An isoleucine ends the target chain, offering a binder both a greasy side chain and a terminal carboxylate. It closes a run of three isoleucines at the edge of the large ribosomal subunit protein uL14, and the binder is a nanobody modelled against this site. All structures and binding effects described here come from calculation, not experiment.

Target sequence: MKAINAKVTRALVQGSTLATCDNSGAKLIKIISIKKLKTTKKRMPAAGIGDLFLASVKKGKPEMRKQVVFAVLVRQRKEYRRPDGTRVKFEDNAAVILKDDKGNPKGTLLKGPVAKEAAARWPGVSKIASIII

Starting nanobody: QVQLQESGGGLVQPGGSLRLSCIASGRTSILLSMGWFRQVPGKERTFVSGIALSSDATYYVNSVKGRFTISRDRAKNTVYLQMNSLKPEDTAVYYCAAAERYSFKKYWGQGTQVTVSS

The predicted pose of the binder on its target:
Amino acid sequence: MKAINAKVTRALVQGSTLATCDNSGAKLIKIISIKKLKTTKKRMPAAGIGDLFLASVKKGKPEMRKQVVFAVLVRQRKEYRRPDGTRVKFEDNAAVILKDDKGNPKGTLLKGPVAKEAAARWPGVSKIASIII
Amino acid sequence: QVQLQESGGGLVQPGGSLRLSCIASGRTSILLSMGWFRQVPGKERTFVSGIALSSDATYYVNSVKGRFTISRDRAKNTVYLQMNSLKPEDTAVYYCAAAERYSFKKYWGQGTQVTVSS
Repeated sequence: MKAINAKVTRALVQGSTLATCDNSGAKLIKIISIKKLKTTKKRMPAAGIGDLFLASVKKGKPEMRKQVVFAVLVRQRKEYRRPDGTRVKFEDNAAVILKDDKGNPKGTLLKGPVAKEAAARWPGVSKIASIII
Repeated sequence: QVQLQESGGGLVQPGGSLRLSCIASGRTSILLSMGWFRQVPGKERTFVSGIALSSDATYYVNSVKGRFTISRDRAKNTVYLQMNSLKPEDTAVYYCAAAERYSFKKYWGQGTQVTVSS
């Protein structure tokens, strides 16, 4: 039995901005919507490591700016607990840009670490990762 | 299975230097990357630096860029963290970590204490 189900705390809401860590051409994105998260309470939907979301490109190559893209969160500042009881966090929030909602990255290379929870959920992200933590 | 053993921690004055070592043993050929986390008592483990074992590409969090250097000796299966210009906020237990590409197994060392104080 694999103990891969970390309890990822989701802290990035619609309107949050974050950097990319890939070579897709986008450098800064803003979360528009988080499509796979449902809530029936007054809480805002939020994204955490491994979550797919739609974002608008705020900085990057001219052809990328203002475009709406799919992205996956691969690092987050908000701590989360792993199955062995440890709590882990990163110094930044970072995302990978996708070509589609199926996890196919637009870029070919990730800079810096990818949280293993994101790599485990998205094989396409794992394939281009060089550091997984 | 893979085992990790850290060494090199200690007490230093602000501005001083230490070099941490992490020796990997066992089935090390399955590892994609190795790196370092640090943990202040009562706080979370936080990523510090990492290295890709195939390409030697490195990454550093902003708080340590320019002060810390990660490197490795392929023949000895050892990763080093050279820590220069140490500050009191660098005080923590430092853990070596390693990862495979598709496995969810976590490999951690036991940790080594680094203390920066007058």

Residues are numbered sequentially along each chain, not by an antibody scheme. At the start, the nanobody's framework lies along the target strand from Thr86 to Lys89, while its CDR loops gather around the target's last few residues. Every substitution is in the nanobody, and each mutant is built on and compared with the current lead, the best design so far.

## Mutant 1: K106R

Lys106 in CDR3 only grazes the target's Lys116. What does K106R do?

Prediction: The mutant ranks better and becomes the current lead. Arg106 rests against the target's Ile133 and hydrogen-bonds to its backbone, while the nanobody's Trp108 gains a hydrogen bond to the target's Asp84. These gains seem to outweigh the nearby positive charge of the target's Arg82 and the loss of some CDR3 contacts with target Ser126 and Lys116.

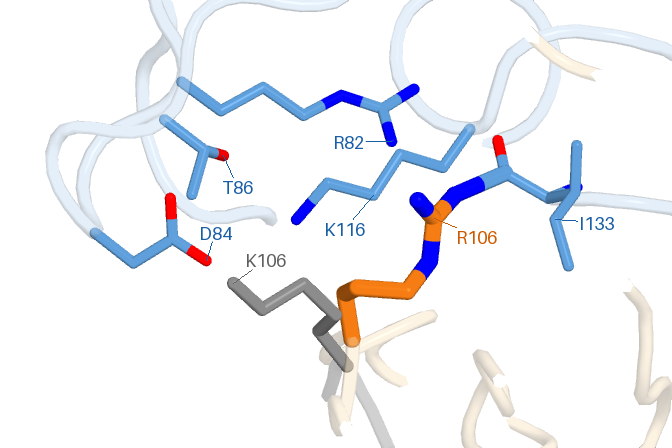
K106R, with the old side chain in gray, the new one in orange and target residues, including Arg82, Lys116 and Ile133, in blue. These views use one predicted model apiece and draw its polar contacts as dashes; the text counts only contacts that most of the models share.

## Mutant 2: A57K + F104L

Ala57 in CDR2 brushes the target's Ile131, and Phe104 in CDR3 leans on the target's Ala120. How does A57K + F104L fare?

Prediction: The modelled interaction gets stronger, and both substitutions are carried forward. Leu104 touches Lys116 as well as Ala120 on the target helix, and the nanobody's Ala99 and Lys105 also pick up contacts with Lys116. Lys57 stays at the fringe. Leucine may fit the helix more easily, but neither substitution can be credited alone.

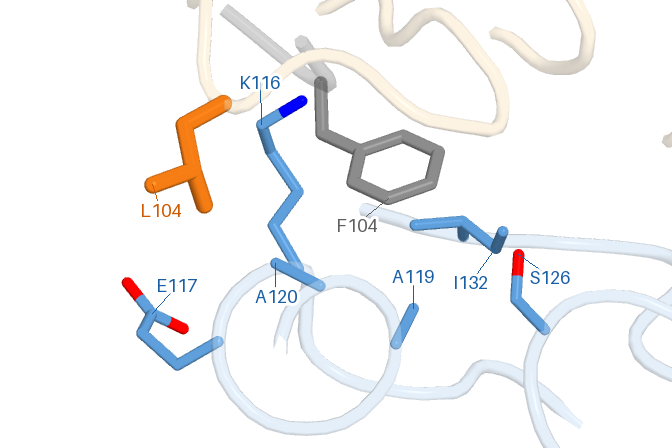
F104L beside target Lys116, Ala119, Ala120 and Ile132.

## Mutant 3: R101N

Arg101 in CDR3 hydrogen-bonds to the target's Ser126 and to backbone at Lys127 and Ala129, and it lies against Ile132. What follows from R101N?

Prediction: By the model, this mutant is far less likely to bind, and no reliable pose emerges. Asparagine probably lacks the reach and the spread of hydrogen-bond donors that let arginine grip this stretch of backbone.

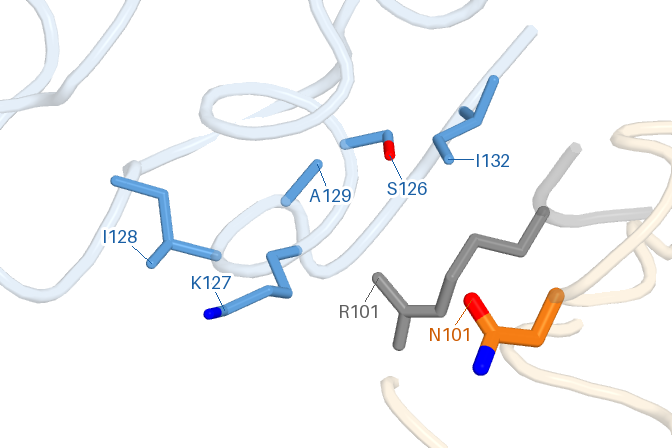
R101N near target Ser126, Lys127, Ala129 and Ile132.

## Mutant 4: I51F + K105Y

Ile51 in CDR2 has only glancing contact with the target's Ile131, while the backbone of Lys105 in CDR3 hydrogen-bonds to the target's Lys116. What is the effect of I51F + K105Y?

Prediction: The mutant ranks far worse and cannot be placed with confidence. Either ring might disturb the shape of its loop, but the pair does not reveal which is responsible.

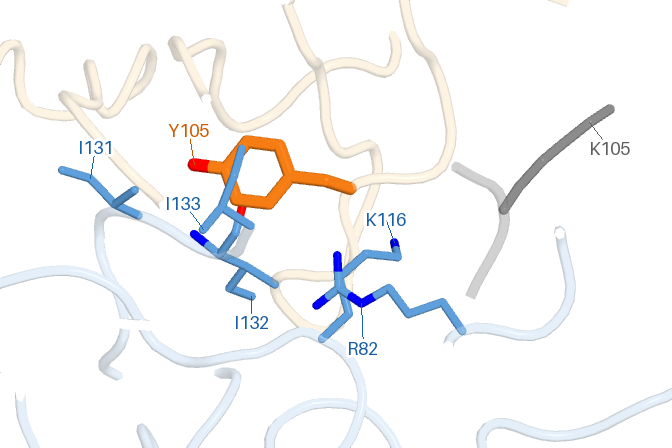
K105Y, with the mutant laid onto the earlier design's pose, near target Arg82, Lys116 and Ile133.

## Mutant 5: S103Y

Ser103 in CDR3 hydrogen-bonds to the target's Lys116 through its backbone. What happens with S103Y?

Prediction: Predicted affinity decreases sharply. Tyr103 finds no lasting contact, the nanobody's Ala99 leaves Lys116, and Arg101 loses hydrogen bonds to target Ser126 and Ala129. Since the losses spread along CDR3, serine may be helping to shape the loop.

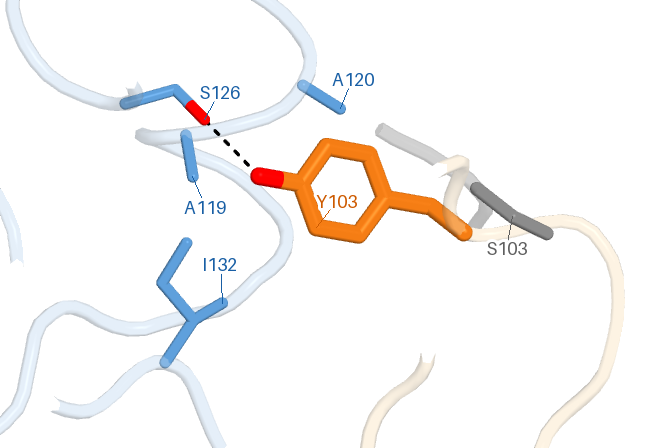
S103Y near target Ala119, Ala120, Ser126 and Ile132.

## Mutant 6: A99H

Ala99, near the start of CDR3, sits against the target's Lys116. How does the complex respond to A99H?

Prediction: The substitution is predicted to destabilize the complex severely, leaving no trustworthy pose. A space that suits a methyl group may be too tight for an imidazole ring.

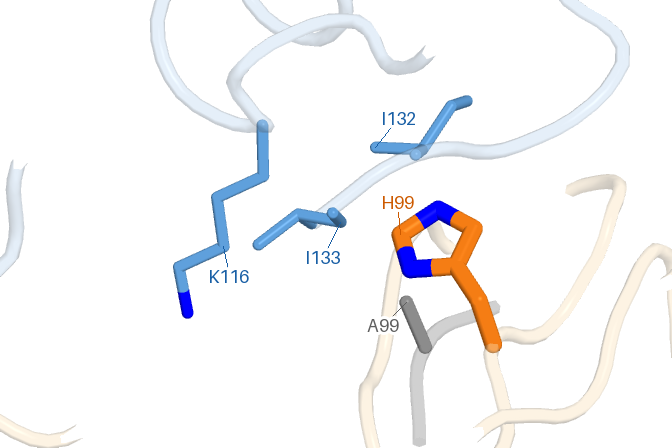
A99H beside target Lys116, Ile132 and Ile133.

## Mutant 7: S33Y + G50N

Ser33 in CDR1 touches the target's Ile131 and hydrogen-bonds to the backbone of Ile132. Gly50 in CDR2 just reaches Ile131. What does S33Y + G50N do?

Prediction: The modelled interaction gets much weaker, and the nanobody's placement becomes uncertain. Both substitutions add bulk where the target's terminal strand lies, so crowding is plausible, though their effects cannot be separated.

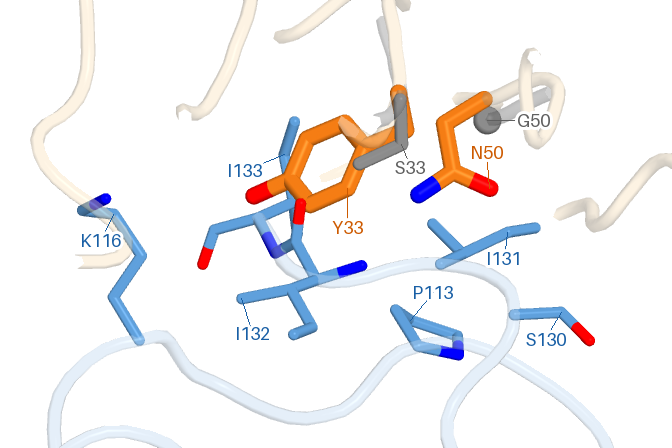
S33Y + G50N, with the mutant laid onto the earlier design's pose, around target Ile131, Ile132 and Ile133.

## Mutant 8: S103N

The current lead still has Ser103, with its backbone hydrogen bond to the target's Lys116. How does S103N compare?

Prediction: It ranks worse, though by less than the tyrosine mutant. Asn103 makes no stable contact, and the nanobody's Ala99 and Arg101 suffer the same losses as before. New contacts from Leu104 to target Ala119 and Ile132, and from Arg106 to Ile133, apparently fail to compensate. Even a modest enlargement here seems to rearrange the loop.

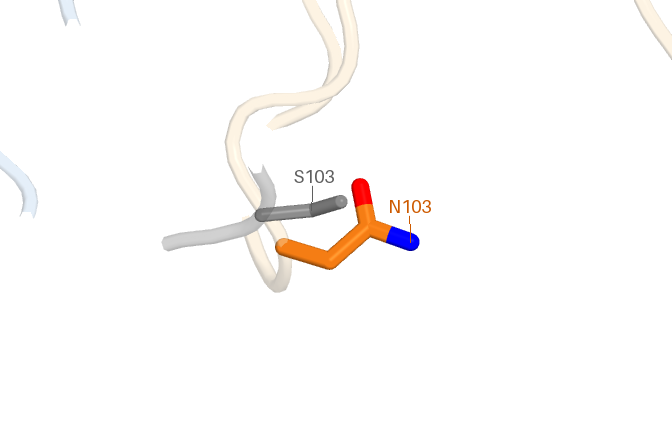
S103N, with no target residue close enough to be drawn.

## Mutant 9: R101K + S103D

Arg101 holds the target's backbone at Ser126, Lys127 and Ala129, and Ser103 bonds to the target's Lys116. What comes of R101K + S103D?

Prediction: The mutant is less likely to bind, by the model. Neither new residue keeps a consistent contact, and the nanobody's Ala99 and Lys105 both let go of Lys116. Lysine preserves arginine's charge without its hydrogen-bonding geometry, but replacing Ser103 could account for the decline by itself.

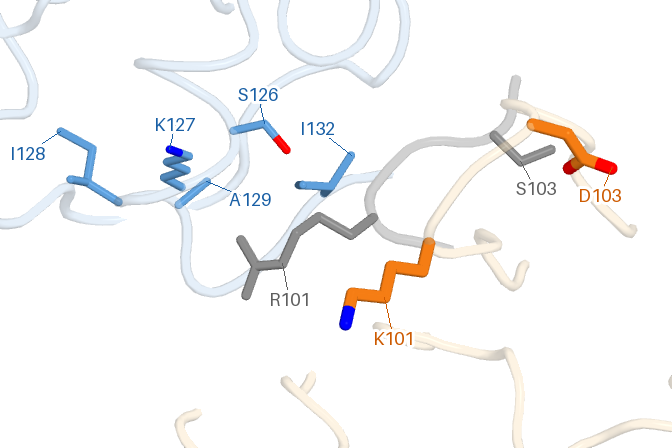
R101K + S103D near target Ser126, Lys127, Ala129 and Ile132.

## Mutant 10: R106Y

In the current lead, Arg106 now lies against the target's Arg82 and Pro83 and forms a salt bridge with Glu117. What does R106Y change?

Prediction: Predicted affinity increases, and this mutant takes over as the current lead. Tyr106 rests on the target's Lys116 and Ile133, and Leu104 gains contact with target Ala119 and Ile132. Covering nonpolar surface and removing a positive charge beside Arg82 probably outweigh the lost salt bridge and the contacts given up by the nanobody's Ala97, Ala99 and Arg101.

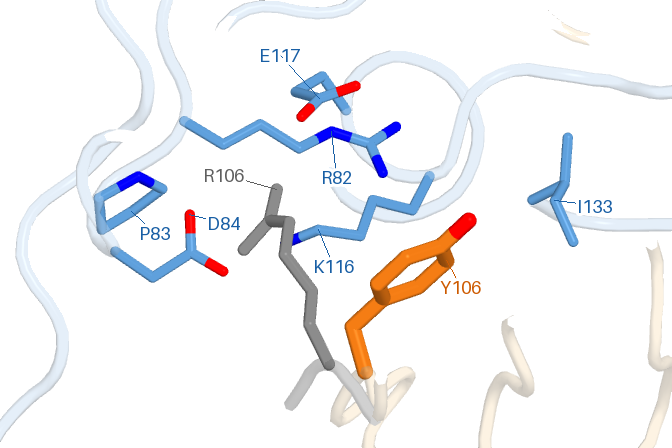
R106Y among target Arg82, Lys116, Glu117 and Ile133.

## Mutant 11: S33Q + K105Y

Ser33 still meets the target's Ile131 and the backbone of Ile132, whereas Lys105 now has no regular partner on the target. How does S33Q + K105Y rank?

Prediction: It ranks far worse, with no dependable pose. Glutamine may be too long to take serine's place, but this pair alone cannot tell that apart from an effect of Tyr105.

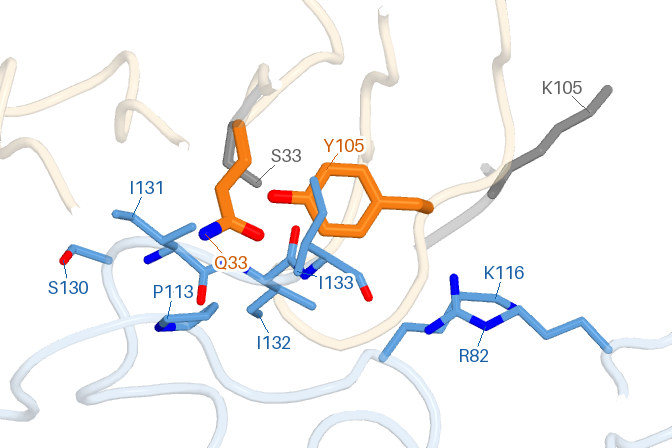
S33Q + K105Y, with the mutant laid onto the earlier design's pose, near target Lys116, Ile131 and Ile132.

## Mutant 12: S33Q

What does S33Q do by itself, where Ser33 touches the target's Ile131 and bonds to Ile132?

Prediction: The modelled interaction again gets much weaker. Gln33 keeps the hydrogen bond to Ile132, but the pose shifts. The nanobody's Phe37 slides from target Val88 and Ile133 to Thr86, and its Glu44 forms a salt bridge with target Arg81. The longer side chain seems to push the framework out of register, and it is enough to cause a large drop without Tyr105.

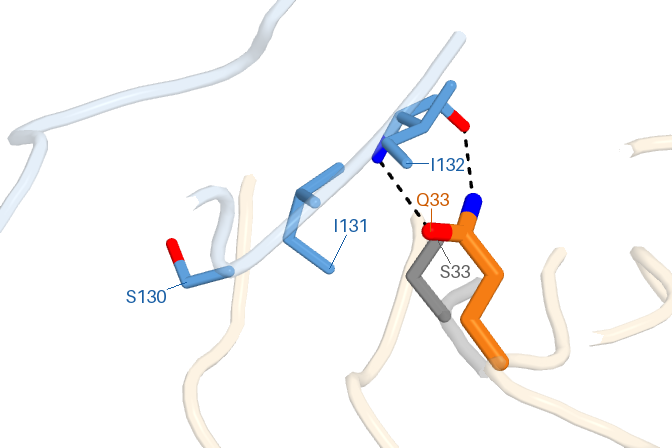
S33Q beside target Ser130, Ile131 and Ile132.

## Mutant 13: S33I + Y106W

Ser33 lies against the target's Ile131 and Ile132, and Tyr106 against its Lys116 and Ile133. What is the result of S33I + Y106W?

Prediction: This pair is predicted to destabilize the complex greatly. The nanobody adopts a different pose, with Ile33 on target Leu54 and Phe70, and Trp106 touching and hydrogen-bonding to target Val68. Isoleucine cannot make serine's side-chain hydrogen bond, which may explain the move. Tryptophan's own effect remains unknown.

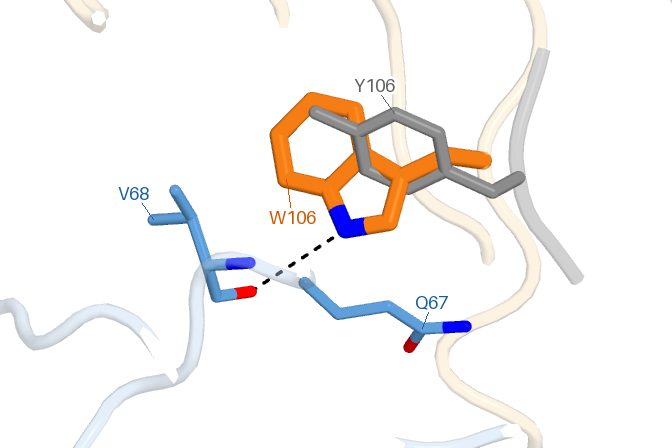
Y106W, with the old binder laid onto the new pose, near target Gln67 and Val68.

## Mutant 14: S33N

Ser33 pairs a hydrogen bond to the target's Ile132 with contact on Ile131. What happens with S33N?

Prediction: Predicted affinity decreases steeply. Asn33 keeps both interactions, and the nanobody's Leu32 and Arg101 even gain contacts. However, its Phe37 leaves target Val88, and its Arg45 loses the backbone pairing with target Arg87 and Lys89. As with glutamine, extra size here appears to be paid for in the framework.

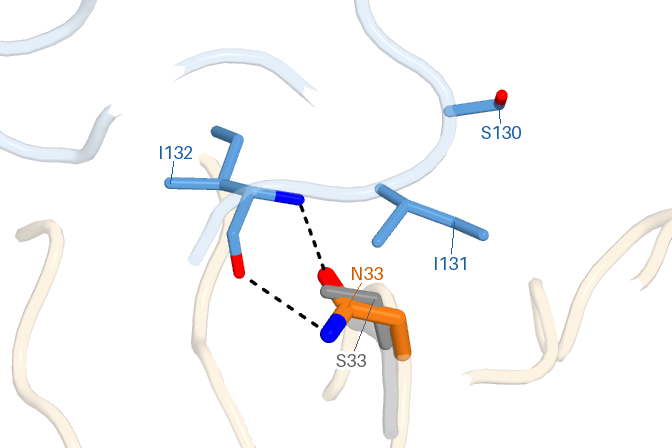
S33N next to target Ser130, Ile131 and Ile132.

## Mutant 15: Y59T

Tyr59 in CDR2 covers the target's Gly112 and Pro113. How does Y59T fare?

Prediction: The mutant ranks worse. Thr59 still touches both residues and also reaches the target's Ile131, while the nanobody's Glu44 no longer nestles against target Lys89. The contacts alone do not explain the drop, although a flat ring may cover a glycine-proline turn better than threonine can.

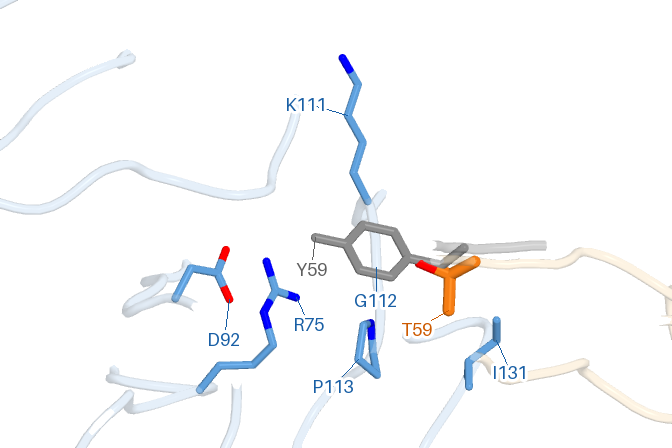
Y59T near target Gly112, Pro113 and Ile131.

## Mutant 16: K57A + L104F

Lys57 skims the target's Ser130 and Ile131, and Leu104 sits on its Ala119, Ala120 and Ile132. What does K57A + L104F, a return to the starting residues, do?

Prediction: Predicted affinity is essentially unchanged, so the current lead stays. Ala57 and Phe104 touch the same target residues as those they replace. With Tyr106 present, the pair that helped earlier seems to add little.

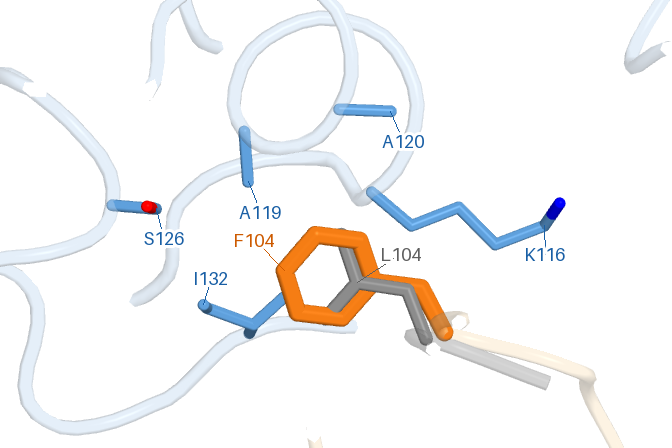
L104F beside target Ala119, Ala120 and Ile132.

## The resulting design

The best design overall is mutant 10, which differs from the start by A57K + F104L + K106Y. It ranks far better than the starting nanobody, and its interface is predicted with confidence.

Final nanobody: QVQLQESGGGLVQPGGSLRLSCIASGRTSILLSMGWFRQVPGKERTFVSGIALSSDKTYYVNSVKGRFTISRDRAKNTVYLQMNSLKPEDTAVYYCAAAERYSLKYYWGQGTQVTVSS

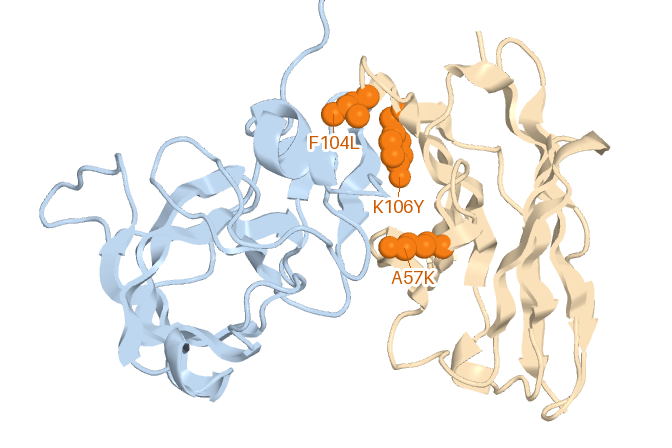
The whole final complex, with the target in pale blue, the nanobody in pale orange and the side chains that differ from the start as orange spheres.

## What this target wants

The predictions favor a nanobody that surrounds the target's terminal isoleucines with nonpolar side chains. Phe37, Phe47 and Tyr106 meet target Ile133, while Leu32 and Leu104 meet target Ile132. Tyrosine is the preferred residue tried at 106. Beside it, either leucine or phenylalanine serves at 104, and position 57 appears to matter little. Tyr59 is favored over threonine on the target's Gly112 and Pro113.

The framework carries the rest of the modelled interface, although it was never varied. The backbones of Arg45 and Phe47 pair with the target strand at Arg87 and Lys89. Glu44 forms a salt bridge with target Lys89, Ser63 hydrogen-bonds to target Glu91, and Trp108 to target Asp84.

The predictions also favor keeping the nanobody's Ser33, small and hydrogen-bonded to the backbone of target Ile132, since every mutant that enlarged it ranked far worse. In CDR3, they favor retaining Ala99, Arg101 and Ser103, though these were tested only before Tyr106 was introduced. The main thing to avoid is added bulk at 33, 99 and 103, where a larger side chain can cost contacts elsewhere in the interface or the pose itself.